Researcher: The target is a bacterial DUF3240 domain-containing protein: MQEEILLQHLEELAGKLEICVRNENISMDESSSTGGLCRVEGQYILILNSKADVQDKIQVMIKALQNFDLDKIYIKPAVRRLLDDQQ

The starting nanobody, numbered sequentially along its chain, is: QLQLVESGGGLVQAGGSLRLSCTASGFGFVAGWFRQGPGKEREFVASIWWSVPFPYYADSVKGRFTISRDNAKNTLYLQMNSLKSEDTAVYYCATADNIPENVDTAEEYDYWGKGTRVTVSS

Structure prediction before any mutation:
Amino acid sequence: MQEEILLQHLEELAGKLEICVRNENISMDESSSTGGLCRVEGQYILILNSKADVQDKIQVMIKALQNFDLDKIYIKPAVRRLLDDQQ
Amino acid sequence: QLQLVESGGGLVQAGGSLRLSCTASGFGFVAGWFRQGPGKEREFVASIWWSVPFPYYADSVKGRFTISRDNAKNTLYLQMNSLKSEDTAVYYCATADNIPENVDTAEEYDYWGKGTRVTVSS
Repeated sequence: MQEEILLQHLEELAGKLEICVRNENISMDESSSTGGLCRVEGQYILILNSKADVQDKIQVMIKALQNFDLDKIYIKPAVRRLLDDQQ
Repeated sequence: QLQLVESGGGLVQAGGSLRLSCTASGFGFVAGWFRQGPGKEREFVASIWWSVPFPYYADSVKGRFTISRDNAKNTLYLQMNSLKSEDTAVYYCATADNIPENVDTAEEYDYWGKGTRVTVSS
């Protein structure tokens, strides 16, 4: 429950960075794939495997958001530290 | 009613180690340890995001203390190594029921234990 709320919060941040987050059933040859960031016609799309658990989706979201200029939007300092992965 | 119960405090010699535990029926978004020494204000020690166990430490304990959690046992831990007399304090377990503004700000934590006393003798 709380982890789902955190995931939703990260998805909202992604929206502010103009990233389209999609949950897809990824059944490609690499069955362990949780998702990833891609770019289609200048649009960033972040794909989350709908079969992945919430904790894995959060990890994918954190890693993806690290590729963007987070200074463009307001982020709670606690969440910013989570995204910065300083260690 | 969320209740946090700390244990593992005691008397230890400088250079020694202690492990604190905190049990609860559940933890919020962030769980952490704070401490209050004699005549001092309560200070941040360490925190960890519960769902994704990313830890954060006060500079004074970084490298000596390790925060961890066991989701299956609903237990938060603080492993304290290389203890110094300055670490003497009552240690409090806390958790934030909302996404906090800052992980190191006591006012952001909604639930608190009663504390466990740690005394480091020289």

All structures and binding outcomes here are computed, not measured.

Do valine in place of the binder's Ser51 and aspartate in place of Val103 reduce binding?

Modeller: No, they greatly increase predicted binding, and this variant becomes the parent for what follows. Val51 still rests against target Glu3 and adds a backbone hydrogen bond to target Gln55. Asp103 stays against target Ala78 and forms a salt bridge with target Arg81. The binder's Phe27, Trp49 and Asn102 also gain hydrogen bonds. The charge pairing plausibly helps, but neither replacement is tested alone.

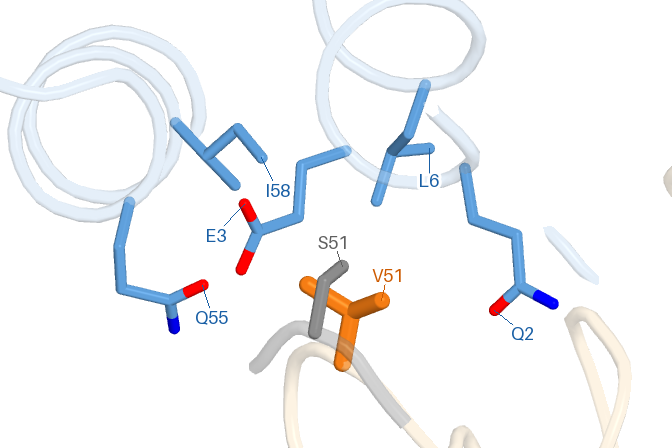
Valine (orange) in place of Ser51 (gray), with target residues including Glu3 and Gln55 in blue. Here and below, any dashes link polar atoms that lie close in one sampled model; the text goes by what most predictions agree on, which may be fewer bonds.

Researcher: Is methionine in place of Phe27 expected to enhance or reduce affinity?

Modeller: It is expected to do neither, so Phe27 stays. Both residues hydrogen-bond to target Gln2 through their backbone, which may explain why the side chain matters little.

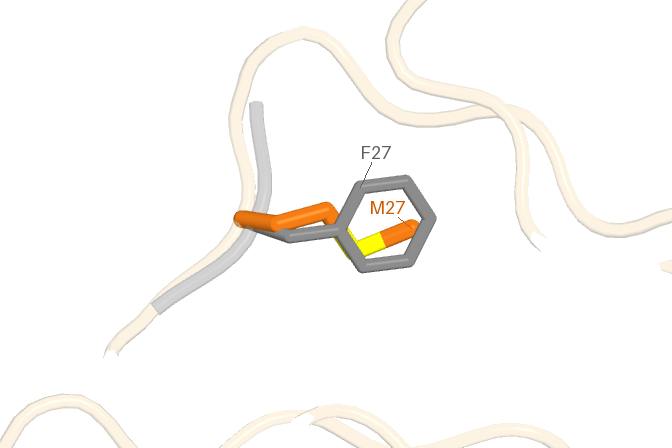
Methionine in place of the binder's Phe27.

Researcher: Could you say whether valine in place of Ile99, with methionine in place of Pro100, is favourable?

Modeller: It is predicted to be highly unfavourable, and the parent stands. Ile99 nestles against target Leu6 and His9, with its backbone bonded to target Lys76, while Pro100 only grazes the surface. The variant cannot be placed reliably on the target, so contacts cannot explain the loss.

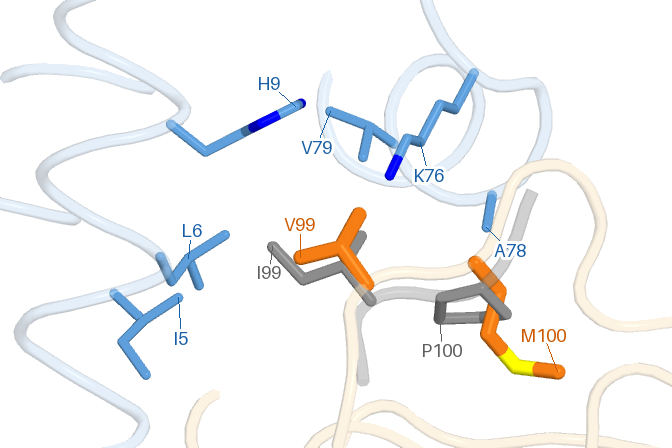
Valine and methionine in place of Ile99 and Pro100, overlaid on the parent's pose near target Leu6, His9 and Lys76.

Researcher: Is the nanobody a worse binder than the parent with serine in place of Asp103?

Modeller: Yes, it is predicted to bind worse, so Asp103 stays. Serine hydrogen-bonds to target Arg81 but gives up the salt bridge and the contact with target Ala78. A neutral hydroxyl seems a poorer partner for this arginine than a carboxylate.

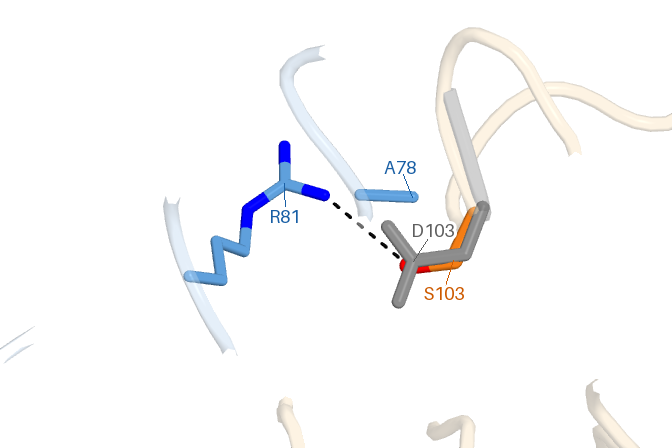
Serine in place of Asp103, beside target Ala78 and Arg81.

Researcher: What's the likely effect of glutamine in place of Phe54?

Modeller: Likely no real change, and the parent is kept. Glutamine lies against target Leu82 and Asp85 as the ring does. It adds a hydrogen bond to Asp85, and binder Tyr56 gains one to target Arg81, but these may only repay the cost of taking polar groups out of water.

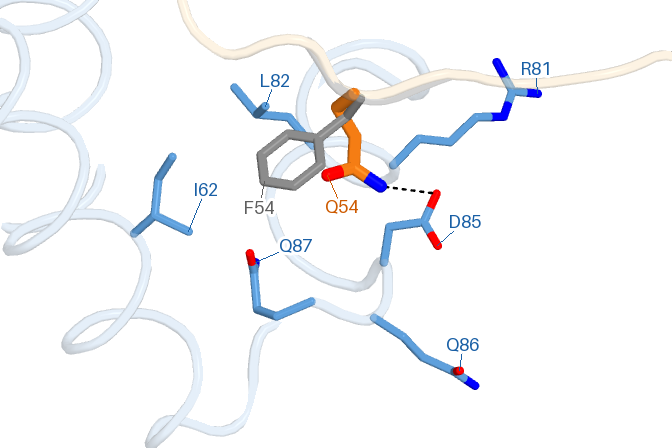
Glutamine in place of Phe54, near target Arg81, Leu82 and Asp85.

Researcher: Does serine in place of Phe54 reduce binding?

Modeller: No, it increases predicted binding, and Ser54 joins the parent. Serine loses touch with target Leu82 but stays against target Asp85 and hydrogen-bonds to it. Since glutamine also bonds there without benefit, serine's small size probably matters too.

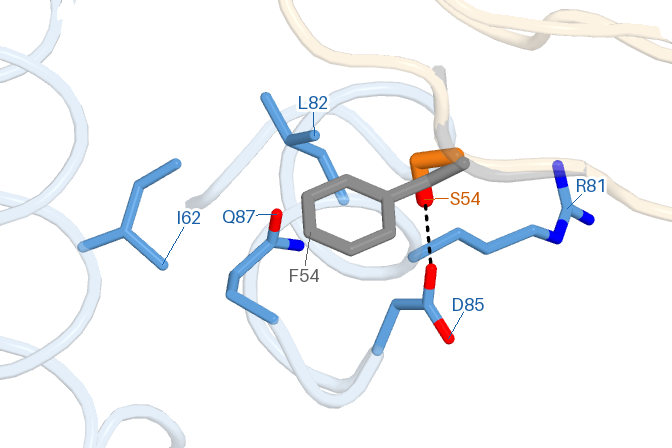
Serine in place of Phe54, near target Leu82 and Asp85.

Researcher: Are aspartate in place of Ser54 and serine in place of Asp103 expected to enhance or reduce affinity?

Modeller: They are expected to reduce it sharply, and neither is kept. Asp54 brings a negative charge up to target Asp85, while Ser103 trades the salt bridge with target Arg81 for a hydrogen bond. Binder Asn102 also loses its bond to that arginine. Ser103 alone costs less in the earlier parent, suggesting that repulsion at position 54 adds to the damage.

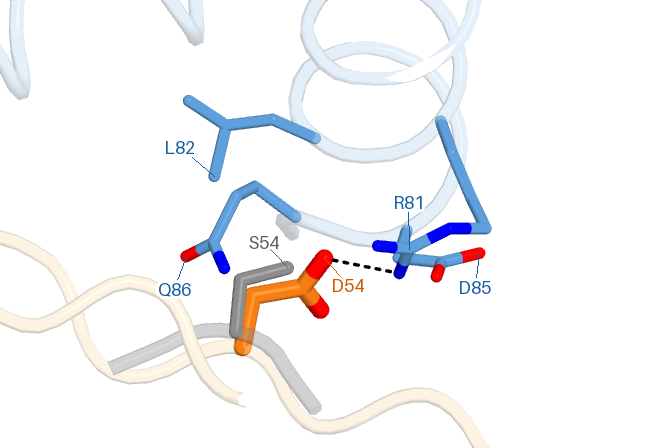
Aspartate in place of Ser54, near target Leu82 and Asp85.

Researcher: Would asparagine in place of Val52, with methionine in place of Tyr56, be favourable?

Modeller: No, the prediction is strongly unfavourable, so both are dropped. In the parent, Val52 meets target Leu82 and Tyr56 lies against target Arg81. Losing a hydrophobic contact or an aromatic face could hurt, but the variant has no dependable modelled arrangement to show which does.

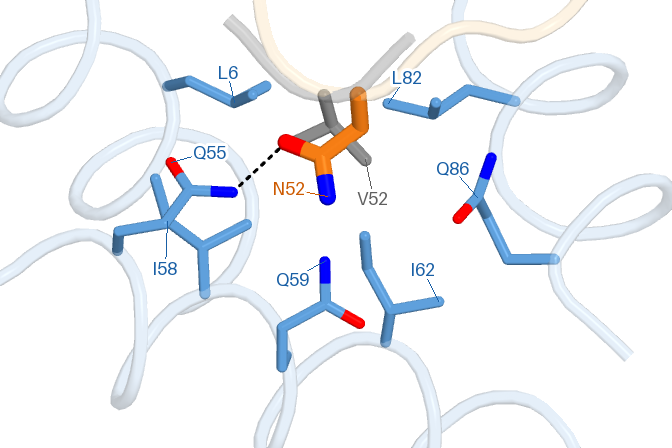
Asparagine in place of Val52, with target Gln59, Ile62, Leu82 and Gln86.

Researcher: Is binding worse than the parent's with tryptophan in place of both Pro100 and Glu101?

Modeller: Yes, it is predicted to be far worse, and the parent stands. Glu101 hydrogen-bonds to the target's Tyr74, lies along its Lys76 and Pro77, and pairs backbone to backbone with its Ala78. Two bulky rings may disrupt that close fit, though the variant's position on the target is uncertain.

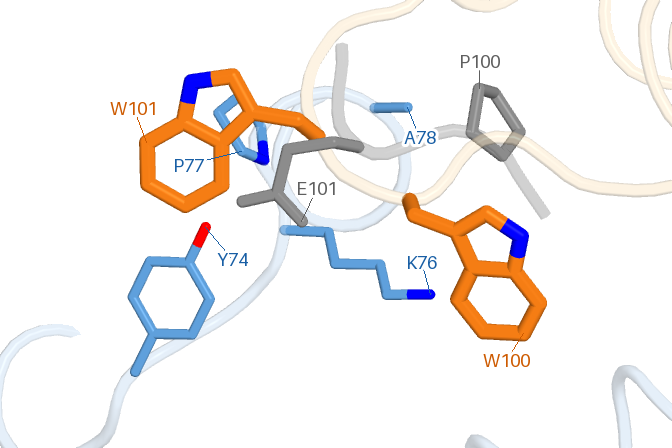
Tryptophans in place of Pro100 and Glu101, overlaid on the parent's pose near target Tyr74, Lys76, Pro77 and Ala78.

Researcher: What's the likely effect of valine in place of Ile99 and aspartate in place of Asn102?

Modeller: Likely a large loss in binding, so neither carries forward. The shorter Val99 still reaches target His9, but loses target Leu6 and the backbone bond to target Lys76. Asp102 turns a hydrogen bond with target Arg81 into a salt bridge. Both variants containing Val99 fare badly, which casts suspicion on it, but neither isolates it.

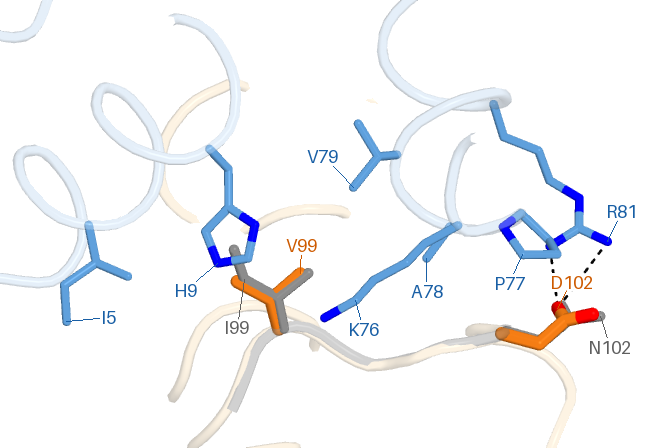
Valine and aspartate in place of Ile99 and Asn102, near target His9, Lys76, Pro77 and Arg81.

Researcher: Does phenylalanine in place of Trp49 reduce binding?

Modeller: Yes, it greatly reduces predicted binding, so Trp49 stays. Tryptophan spans the target's Leu6, Ala78, Val79 and Leu82 and hydrogen-bonds to the Ala78 backbone. Phenylalanine reaches only Ala78 and Leu82 and has no ring NH to donate. This hydrophobic patch appears to suit the indole's combination of breadth and a donor.

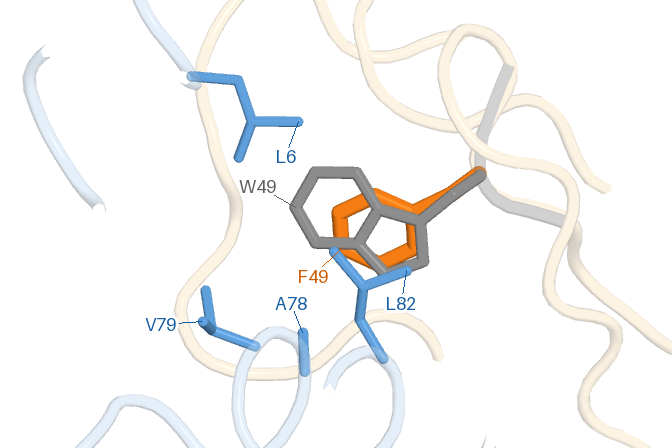
Phenylalanine in place of Trp49, among target Leu6, Ala78, Val79 and Leu82.

Researcher: Are serine in place of Val52 and leucine in place of Asp103 expected to enhance or reduce affinity?

Modeller: They are expected to reduce it, and the parent stands. Ser52 exchanges contact with target Leu82 for hydrogen bonds to target Gln59 and Gln86. Leu103 touches target Ala78 and Arg81 but cannot form a salt bridge. That fits the earlier cost of removing this charge, although Ser52 may contribute.

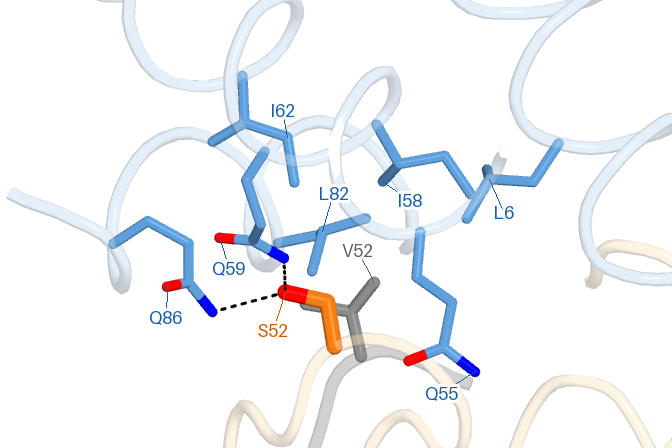
Serine in place of Val52, near target Gln59, Leu82 and Gln86.

Researcher: Could you say whether valine in place of Phe29 is favourable?

Modeller: Yes, it is predicted to be favourable, and Val29 joins the parent. Both side chains touch target Gln2 and Ile5, while binder Ile99 shifts from target Leu6 to Ile5. A smaller residue may let the loops settle better against this helix, but the contacts offer no clear explanation.

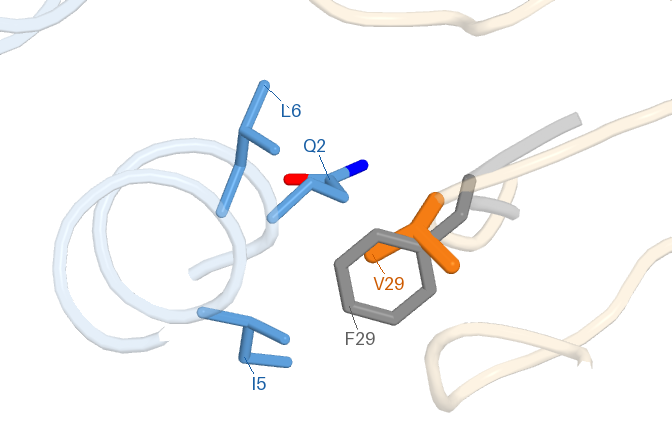
Valine in place of Phe29, beside target Gln2, Ile5 and Leu6.

Researcher: Is the nanobody a worse binder than this parent with glutamine in place of Ser54?

Modeller: Yes, its computed binding is worse, so Ser54 stays. Here glutamine touches target Leu82 and lacks serine's hydrogen bond to target Asp85. The short hydroxyl seems better placed to meet that carboxylate.

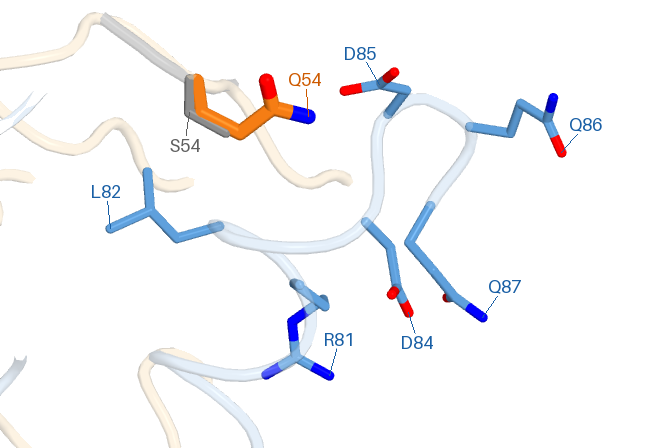
Glutamine in place of Ser54, near target Leu82, Asp85 and Gln86.

Researcher: What's the likely effect of threonine in place of Val51?

Modeller: Likely no real change, and Val51 stays. Threonine has a similar branched shape and preserves the contacts with target Gln2 and Glu3, along with the backbone bond to target Gln55. Its hydroxyl finds no new target partner.

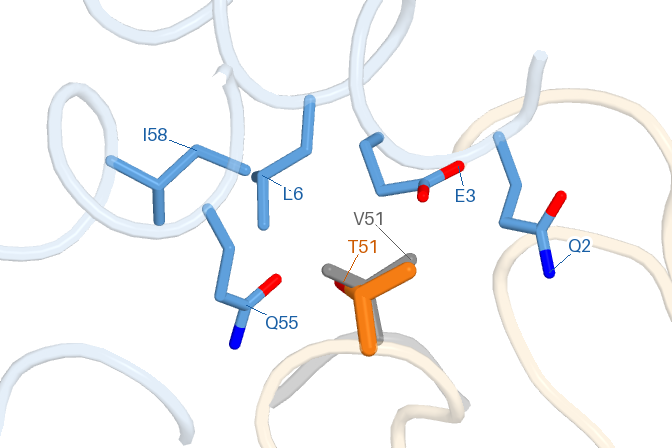
Threonine in place of Val51, near target Gln2, Glu3 and Gln55.

Researcher: Do alanine in place of Trp49 and tyrosine in place of Asn102 reduce binding?

Modeller: Yes, predicted binding falls steeply, and both are discarded. No trustworthy bound structure emerges. Alanine removes the indole that even phenylalanine cannot replace, while tyrosine might disturb Asn102's contacts with target Pro77 and Arg81. Their separate effects are unknown.

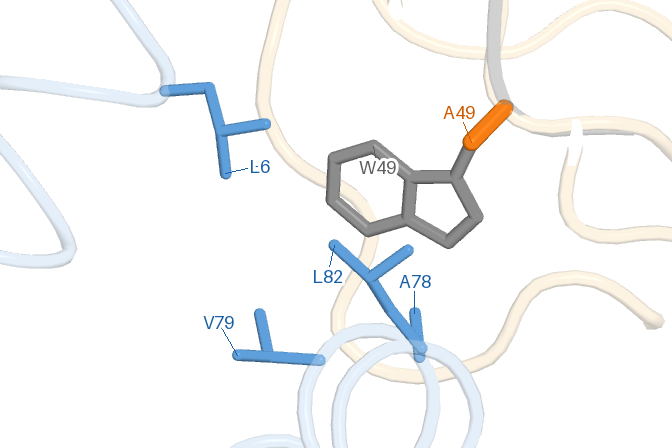
Alanine in place of Trp49, overlaid on the parent's pose among target Leu6, Ala78, Val79 and Leu82.

Researcher: Is glycine in place of Pro100 expected to enhance or reduce affinity?

Modeller: It is expected to reduce it, so Pro100 stays. Neither residue makes much contact, but the neighbouring Ile99 loses its hold on target Ile5 and its backbone bond to target Lys76. Proline's rigidity probably supports a loop shape that flexible glycine does not.

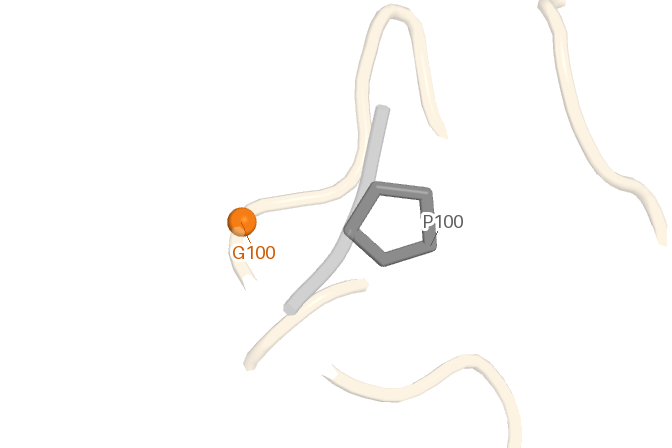
Glycine in place of Pro100, with the parent overlaid on the variant's pose.

Researcher: Would glutamate in place of Ser54, with phenylalanine in place of Tyr56, be favourable?

Modeller: No, the pair is predicted to be unfavourable and is not kept. Phe56 preserves the ring's contact with target Arg81, whereas Glu54 loses the hydrogen bond to target Asp85 and puts a like charge beside it. Repulsion is a plausible cause, though the missing tyrosine hydroxyl could also matter.

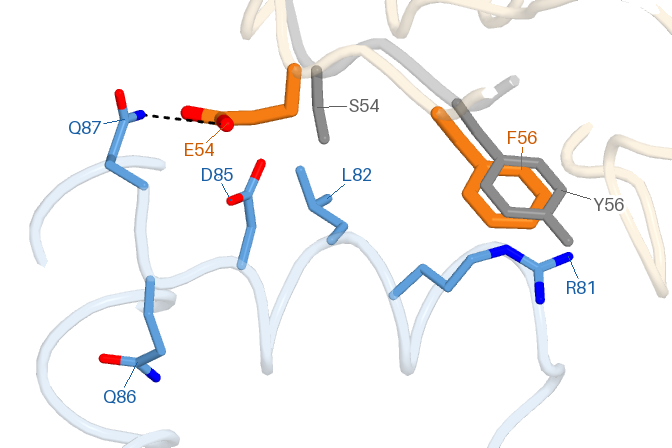
Glutamate and phenylalanine in place of Ser54 and Tyr56, near target Arg81, Leu82 and Asp85.

Researcher: Is binding worse than the parent's with tryptophan in place of Ser54?

Modeller: Yes, it is modelled as worse, and Ser54 remains. Tryptophan covers target Leu82 and Asp85 without serine's hydrogen bond, and binder Trp49 loses its bond to target Ala78. Bulk here may nudge neighbouring contacts out of place.

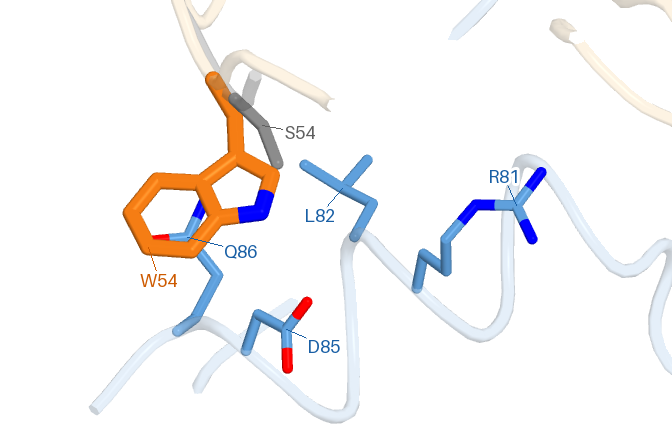
Tryptophan in place of Ser54, near target Leu82, Asp85 and Gln86.

Researcher: Which design comes out best overall?

Modeller: The one carrying Val29, Val51, Ser54 and Asp103, which is predicted to bind far better than the start and has a confidently modelled interface: QLQLVESGGGLVQAGGSLRLSCTASGFGVVAGWFRQGPGKEREFVASIWWVVPSPYYADSVKGRFTISRDNAKNTLYLQMNSLKSEDTAVYYCATADNIPENDDTAEEYDYWGKGTRVTVSS

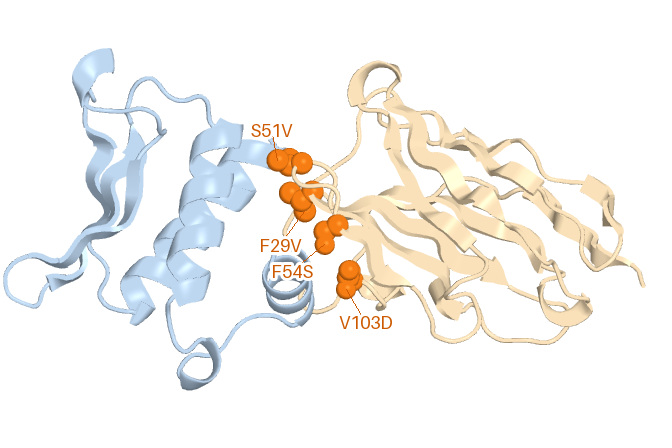
The final complex, with the target pale blue, the binder pale orange and side chains that differ from the start as orange spheres.

Researcher: What does this target want from a binder?

Modeller: The predictions favour tryptophan at binder position 49, covering the target's Leu6, Ala78, Val79 and Leu82. They favour aspartate at 103 to pair with target Arg81, and a small hydrogen-bond donor, serine, at 54 beside target Asp85. Valine does better than phenylalanine at 29, while 51 accepts valine or threonine and 27 tolerates methionine.

They also favour keeping the binder's loop from Ile99 to Asn102, which meets the target's first helix and its stretch from Tyr74 to Arg81, along with binder Val52 and Tyr56. Of these, only Pro100 is tested alone.

The changes to avoid, on these predictions, are shrinking Trp49, removing the charge at 103, loosening the loop with glycine at 100, and placing bulky or, probably, acidic side chains at 54.